# Fitting a nanobody to a Chryseobacterium NTF2 family protein

How do you cover a greasy surface that has charges scattered through it? The site on our target, a nuclear transport factor 2 family protein from Chryseobacterium, posed that problem. Its helices and strands offered aliphatic and aromatic side chains, but among them lay carboxylates and backbone groups that would need partners once water was displaced.

The target sequence: MKNADTIMIKSVFADNAILQTITKSDVVKTEKLQNFLSSFSKLSKNDADEKIKFEAINIDGNLASVFTPYEFYYKGKFSHCGANSFQLVKQNNVWKIQYLIDTRRTNCNK

The starting nanobody: EVQLVESGGGLVQPGGSLRLSCAASGFTFSSYLMSWVRQAPGKGLEWVSYISFLPDMINYADSVKGRFTISRDNSKNTLYLQMNSLRAEDTASYYCARDSILHPEARVWGQGTLVTVSS

Computed backbone of the complex, before any changes:
Amino acid sequence: MKNADTIMIKSVFADNAILQTITKSDVVKTEKLQNFLSSFSKLSKNDADEKIKFEAINIDGNLASVFTPYEFYYKGKFSHCGANSFQLVKQNNVWKIQYLIDTRRTNCNK
Amino acid sequence: EVQLVESGGGLVQPGGSLRLSCAASGFTFSSYLMSWVRQAPGKGLEWVSYISFLPDMINYADSVKGRFTISRDNSKNTLYLQMNSLRAEDTASYYCARDSILHPEARVWGQGTLVTVSS
């Protein structure tokens, strides 16, 4: 499982992809793709669930911009929500994530 | 509840073809990256292919590129894998998975379907 997940996830990202998160203090933190890939190779129980929506998809040639609000649940209980903002590029006829920035918060639903 | 049910496995001779199906329920199928993963007897898991929410965001492992074709029909909530030019090394249990790029721990697995390639 670890190697299969790593290979698949690595193939979704461009080699020089940038991953960022906007923290609660308005600080943008950058995560190295290598660190992200290492973290999921230590998979825990299958208790996590993610619900996503596609709010915007814009395509211009080899560029796509995708915005996805999300909610994350752990062991059936709400954990956090936010949105992902993806910039994708098509390289050698394959779409890859070039840039990803997301938000995370707990005050999401009413 | 979220369910993924694979079908279409069986015994086939080398050089033959099979088409696997994965029926999905309990979630908005069109919103998720879907993948095929296989496990040969006594081996670890090997990723085969994915198809994402963008219709032409597709990729394959080098071992199957040019022989396998992944597709999805969002109106039928079904993921497909067309396997051509099958080889003995393609013998495996094939699993459908609903994937999350940012939360791989949230992957949902199907039960698998066995493909045996033997003369």

Numbering runs sequentially along each chain, without an antibody scheme. All structures and binding effects here were computed, so take them as plausible estimates, never measured. Each step made substitutions in the nanobody and was compared with the reference, the best design up to that point.

## CDR3 and its neighbours

Step 1 was Asp99His/Pro104Asp/Glu105Asn, and computed binding went up. His99 kept the contact with target Met8. Position 104 moved from target Phe40 to Ala48 and Phe72, while Asn105 left target Ala48 to touch Phe36 and hydrogen-bond to Ser39. The whole nanobody shifted, and its Thr28 gained hydrogen bonds to target Asp49. No single substitution could take the credit, and all three entered the reference.

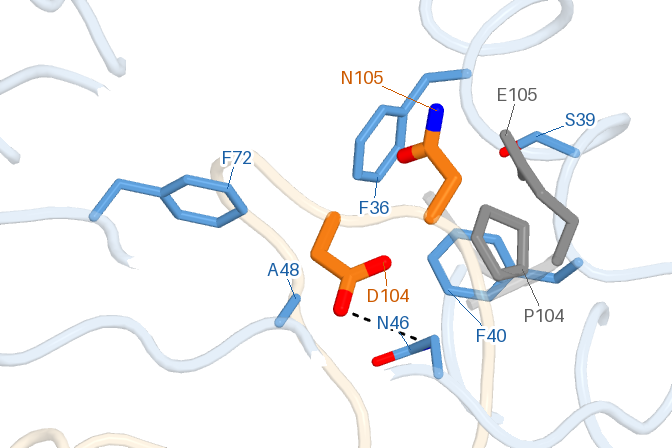
Glu105Asn and Pro104Asp near target Phe36, Ser39, Ala48 and Phe72, with the old binder laid onto the new pose, old side chains gray, new ones orange and target residues blue. The close-ups each come from a single predicted structure, whose polar contacts are dashed; a bond that most other predictions lack is treated as absent in the text.

Step 2, Asp56Trp/Ser100Tyr/Asp104Leu, was predicted to be neutral. Trp56 spread over target Ile59, Leu88 and Trp95, and Tyr100 hydrogen-bonded to target Asn46 and the Ala48 backbone, where the smaller originals had made little contact. Leu104, however, lost target Ala48 and Phe72. Gains and losses may have cancelled, and the reference stood.

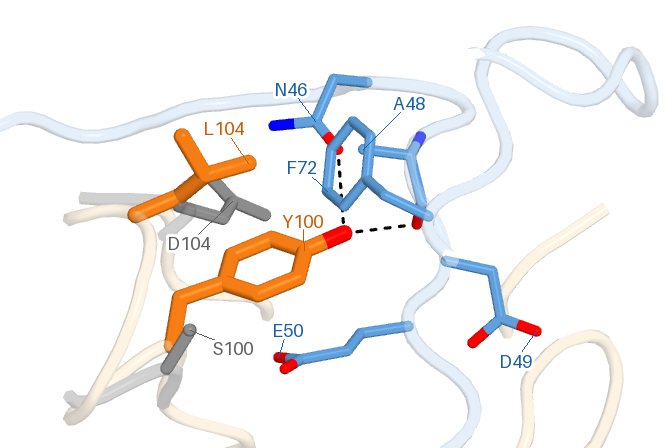
Asp104Leu and Ser100Tyr with target Asn46, Ala48, Asp49, Glu50 and Phe72.

## CDR1 and the target strand around Glu50

In step 3, Ser31Phe underperformed in silico. The serine had hydrogen-bonded to the backbone of target Glu50 and Ile52. Phenylalanine lay against target Ile52, Lys53 and Phe54, but the pose shifted and the nanobody's Thr28 lost its contacts. The extra surface apparently could not replace a small hydroxyl fitted to the strand.

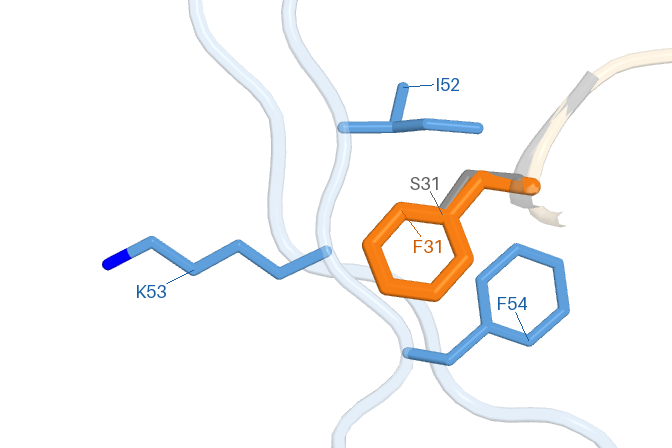
Ser31Phe beside target Ile52, Lys53 and Phe54, with the old binder laid onto the new pose.

With Ser31Gly/Leu54Phe/Leu102Trp in step 4, predicted affinity decreased sharply. Gly31 gave up the same backbone bonds, and position 54 moved from target Phe86 and Leu88 to Ile57 and Ile59. Leu102 had nestled among target Glu50, Asn84, Phe86 and Leu100, whereas tryptophan only grazed the surface, perhaps being too bulky. We stayed with the reference.

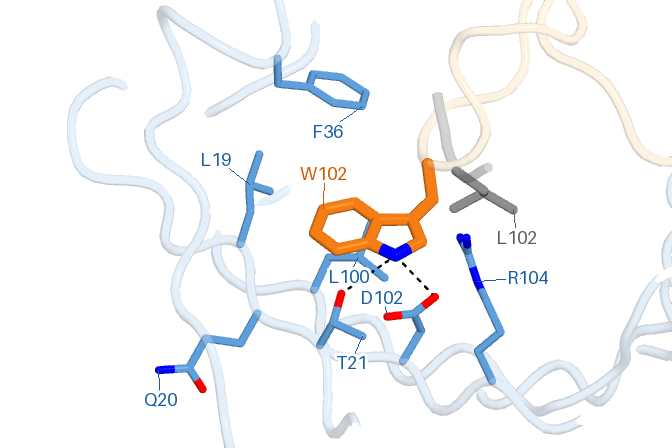
Leu102Trp with target residues including Phe36, Leu100, Asp102 and Arg104.

## The target's aromatic cluster and the flanking loops

Step 5 tried His103Tyr, which was predicted to destabilize the complex. Histidine had hydrogen-bonded to target Glu50 and Asp102 while resting against Tyr70 and Phe72. Tyrosine kept target Phe72 but reached toward His80 and bonded to Arg104 instead. In this pose, losing the carboxylate partners and target Tyr70 probably cost more than the new contacts returned.

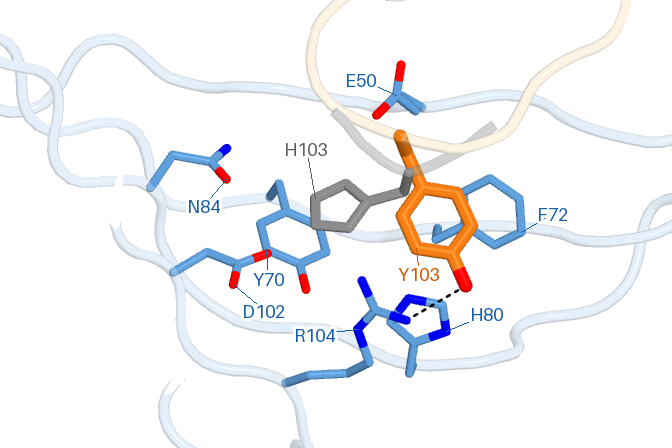
His103Tyr among target Glu50, Tyr70, Phe72, His80, Asp102 and Arg104.

Step 6, Ser31Gln/Phe53Gln/His99Leu, was predicted to be strongly deleterious. The variant could not be placed reliably, so we know only what was at stake: Ser31's backbone bonds, Phe53's contact with target Ile52, Phe54 and Phe86, and His99's with target Met8.

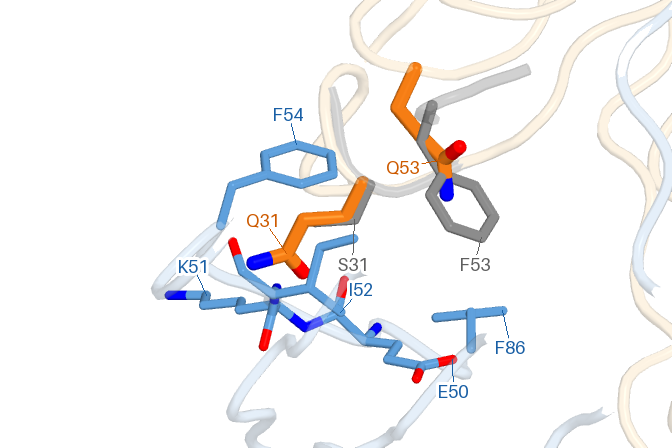
Phe53Gln and Ser31Gln near target Glu50, Ile52, Phe54 and Phe86, with the variant laid onto the earlier pose.

Computed binding fell steeply in step 7, with Ile58Leu/Asn59Trp/Arg107Thr. Position 58 remained marginal, and position 59 traded target Val94 for Ser11. Arg107 had touched target Phe40 and formed a salt bridge with Asp5, but the short, neutral threonine merely brushed target Leu43. That lost charge pair was a plausible culprit, though it was not tested alone.

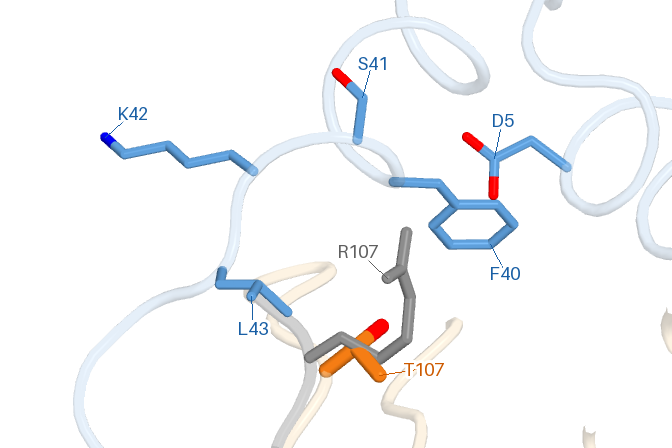
Arg107Thr with target Asp5, Phe40 and Leu43.

## Back to the CDR1 edge

Tyr32Glu, in step 8, underperformed badly in silico. Tyrosine had hydrogen-bonded to the backbone of target Ala48 and Glu50, and without it the modelled pose was uncertain. Glutamate cannot donate to a carbonyl, and its charge was probably unwelcome near target Asp49 and Glu50.

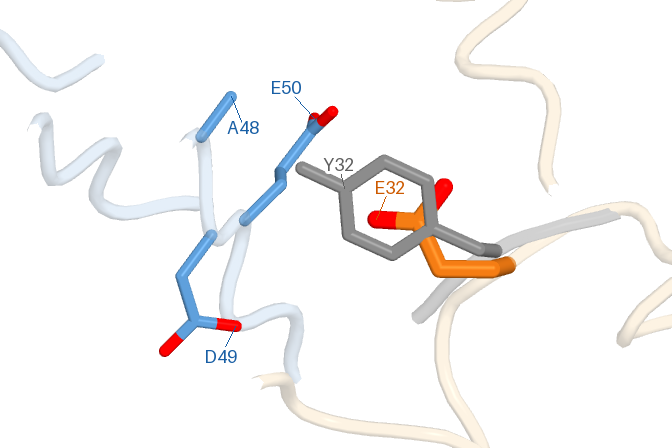
Tyr32Glu beside target Ala48, Asp49 and Glu50.

In step 9, Ser31Asp brought a large decrease in predicted affinity. Again no dependable pose emerged. Aspartate replaced the hydroxyl with a negative charge beside the same acidic stretch. Together with the phenylalanine result, this suggested that position 31 preferred something small, neutral and able to donate a hydrogen bond.

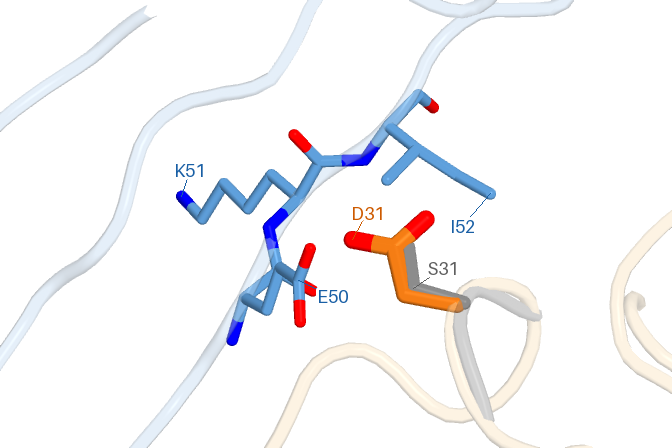
Ser31Asp beside target Glu50, Lys51 and Ile52, with the variant laid onto the earlier pose.

## Across the three loops

Step 10, Phe29Val/Ser52Phe/Asp104Pro, was predicted to stabilize the complex. Position 29 had no lasting target contact before or after, and Phe52 only brushed target Val12. The restored Pro104 left target Ala48 and Phe72 for Phe36. As the pose shifted, Thr28 let go, while the nanobody's Tyr32, Phe53 and Leu54 gained target Ile52, Val66 and Trp95, respectively. The benefit may have come from this reseating, and the variant became the reference.

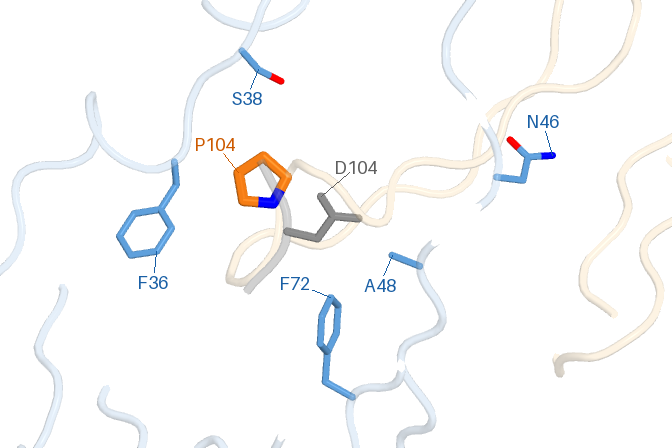
Asp104Pro with target Phe36, Ser38, Asn46, Ala48 and Phe72.

For Met57Arg/Ile101Arg/Leu102Ile in step 11, computed binding dropped a long way, and the placement was unreliable. Met57 had covered target Leu88 and Trp95, Ile101 had touched target Phe13, and Leu102 had met target Leu100 and Asp102. Burying arginines against nonpolar side chains was probably costly, though the isoleucine's share was unknown.

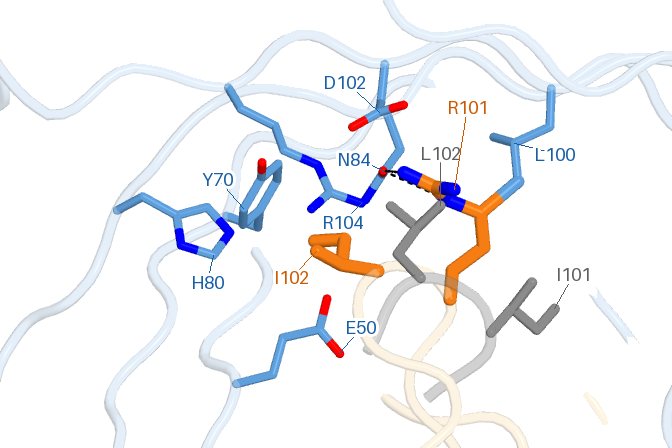
Leu102Ile and Ile101Arg with target residues including Glu50, Leu100, Asp102 and Arg104.

## CDR2 on the hydrophobic sheet

Step 12 was Leu54Val, and predicted affinity decreased. Leucine had reached target Leu88 and Trp95, while valine only skimmed target Val66. The nanobody's Asp56 also lost its salt bridge to target Lys90 and its backbone bond to Trp95. Valine was evidently too short, so hydrophobicity alone did not seem enough.

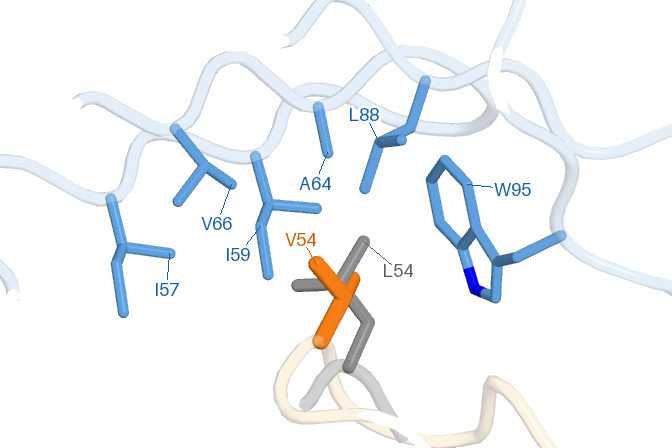
Leu54Val with target Ile59, Ala64, Val66, Leu88 and Trp95.

Tyr50Leu/Phe53Met/Ile101Phe, step 13, was predicted to be deleterious. Leu50 kept target Met8 and Val12 but lost tyrosine's hydrogen bond to the Ser11 backbone. Met53 retained all of phenylalanine's partners, and Phe101 extended from target Phe13 to Phe86, Ile97 and Leu100. The contacts did not clearly explain the outcome, and the reference was kept.

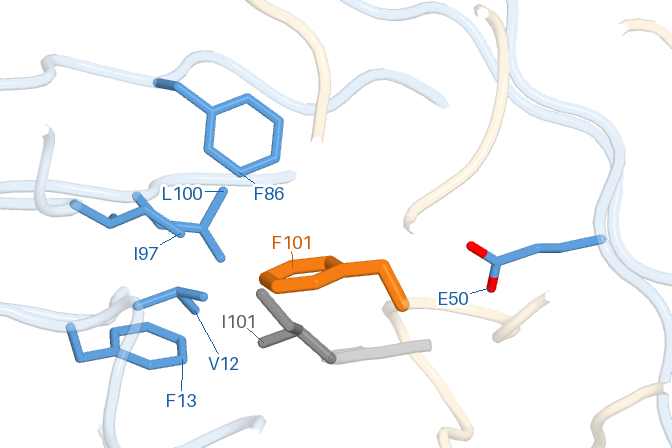
Ile101Phe among target Val12, Phe13, Glu50, Phe86, Ile97 and Leu100.

Step 14, Phe53Lys/Asp56Pro/Arg98Gln, was predicted to destabilize the complex severely. Phe53 had sat among target Phe54, Val66, Phe86 and Leu88, of which lysine kept only Phe54. Pro56 lost the salt bridge to target Lys90 and the backbone bond to Trp95, and Gln98 lost the salt bridge to target Asp49. The pose shifted too, and any of these losses could have contributed.

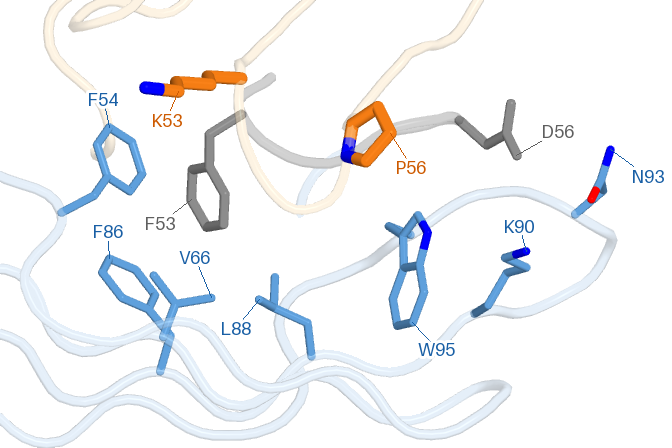
Phe53Lys and Asp56Pro with target Phe54, Val66, Phe86, Leu88, Lys90 and Trp95.

## CDR3 from tip to base

In step 15, Phe53Gln/His103Phe/Asn105Gly underperformed by a wide margin in silico. Gln53 all but left the hydrophobic patch. Phe103 still lay against target Tyr70, Phe72 and His80, but could not make histidine's hydrogen bonds to target Glu50 and His80. Position 105 made only glancing contact either way. Likely causes were a polar group facing a greasy site and a nonpolar ring facing polar partners.

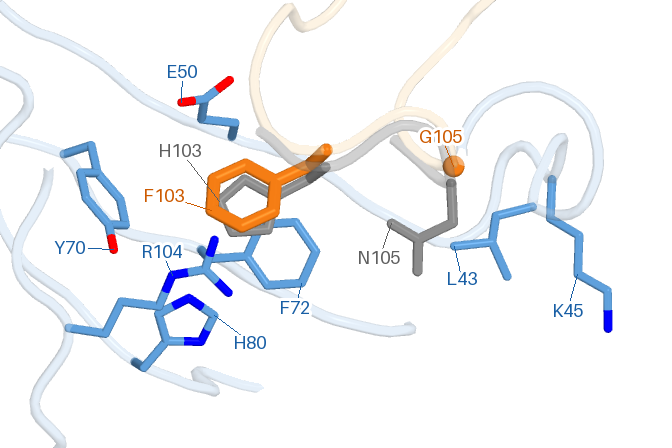
His103Phe and Asn105Gly with target residues including Leu43, Glu50, Tyr70, Phe72 and His80.

Computed binding went down in step 16, with His99Ile/Ala106Val/Val108Asn. Ile99 kept target Met8, Val106 added target Asp49 and Phe72 to Ala48, and Asn108 gained a hydrogen bond to target Asn46. These local gains did not explain the decline. Farther away, the nanobody's Pro55 and Asp56 lost backbone bonds to target Trp95, which may have mattered.

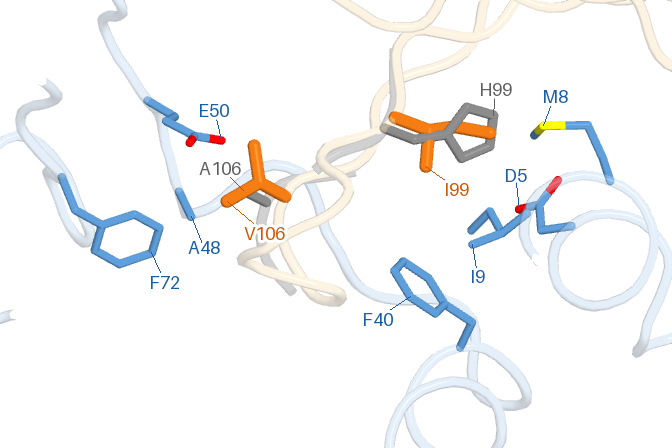
Ala106Val and His99Ile with target Met8, Ile9, Phe40, Ala48, Glu50 and Phe72.

Step 17 tried His103Tyr on the current reference, and predicted affinity increased. Histidine had hydrogen-bonded to target Glu50 and His80. Tyrosine rested against target Glu50, Phe72 and His80 and bonded to Tyr70 and His80, while the nanobody's Asn105 gained hydrogen bonds to target Asp47. Why the reversal from step 5? The pose had shifted since then, histidine no longer had a bond to target Asp102 to lose, and the tyrosine now appeared to find better partners. This substitution was kept.

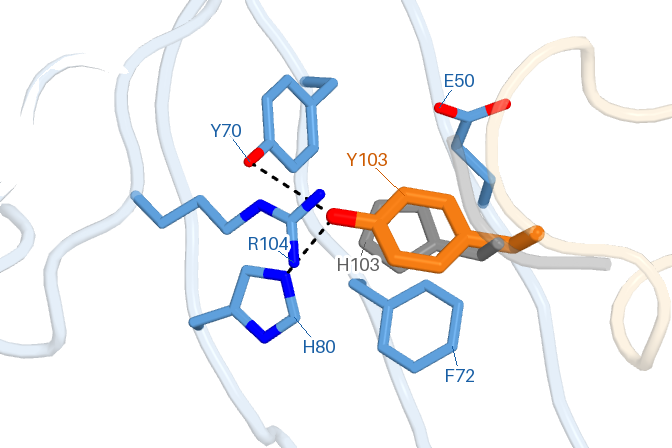
His103Tyr among target Glu50, Tyr70, Phe72, His80 and Arg104.

## What this target wants

The best design carried Phe29Val/Ser52Phe/Asp99His/His103Tyr/Glu105Asn. It far outperformed the starting nanobody in silico, and its interface was predicted with confidence.

Its sequence: EVQLVESGGGLVQPGGSLRLSCAASGFTVSSYLMSWVRQAPGKGLEWVSYIFFLPDMINYADSVKGRFTISRDNSKNTLYLQMNSLRAEDTASYYCARHSILYPNARVWGQGTLVTVSS

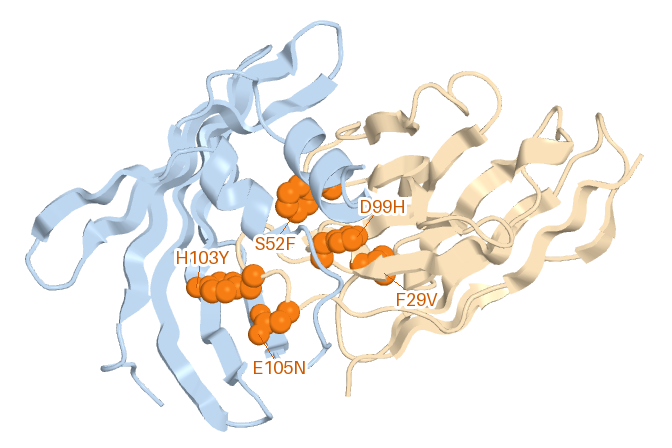
The final complex, with the target pale blue, the binder pale orange and side chains that differ from the start as orange spheres.

The predictions favored a well-fitted hydrophobic centre. The nanobody's Phe53, Leu54 and Met57 covered the target sheet from Phe54 to Trp95, with leucine's reach preferred over valine's at position 54. Its Leu33, Trp47 and Tyr50 lay along the helix bearing target Met8, and its Ile101 and Leu102 met target Phe13, Ile97, Phe36 and Leu100.

Around that centre, they favored matched polar groups: a small serine at nanobody position 31, Tyr32 bonded to the target backbone and, in the final pose, a hydrogen-bonding aromatic at 103. The nanobody's Asp56, Arg98 and Arg107 paired with target Lys90, Asp49 and Asp5, although none of those salt bridges was tested alone.

The predictions argued against acids at nanobody positions 31 and 32 and bulk at 31. Less directly, since these came in combinations, they disfavored polar or charged side chains at 53, 57 and 101. Extra contacts alone did not ensure better computed binding, and a substitution was worth retesting once the pose had moved.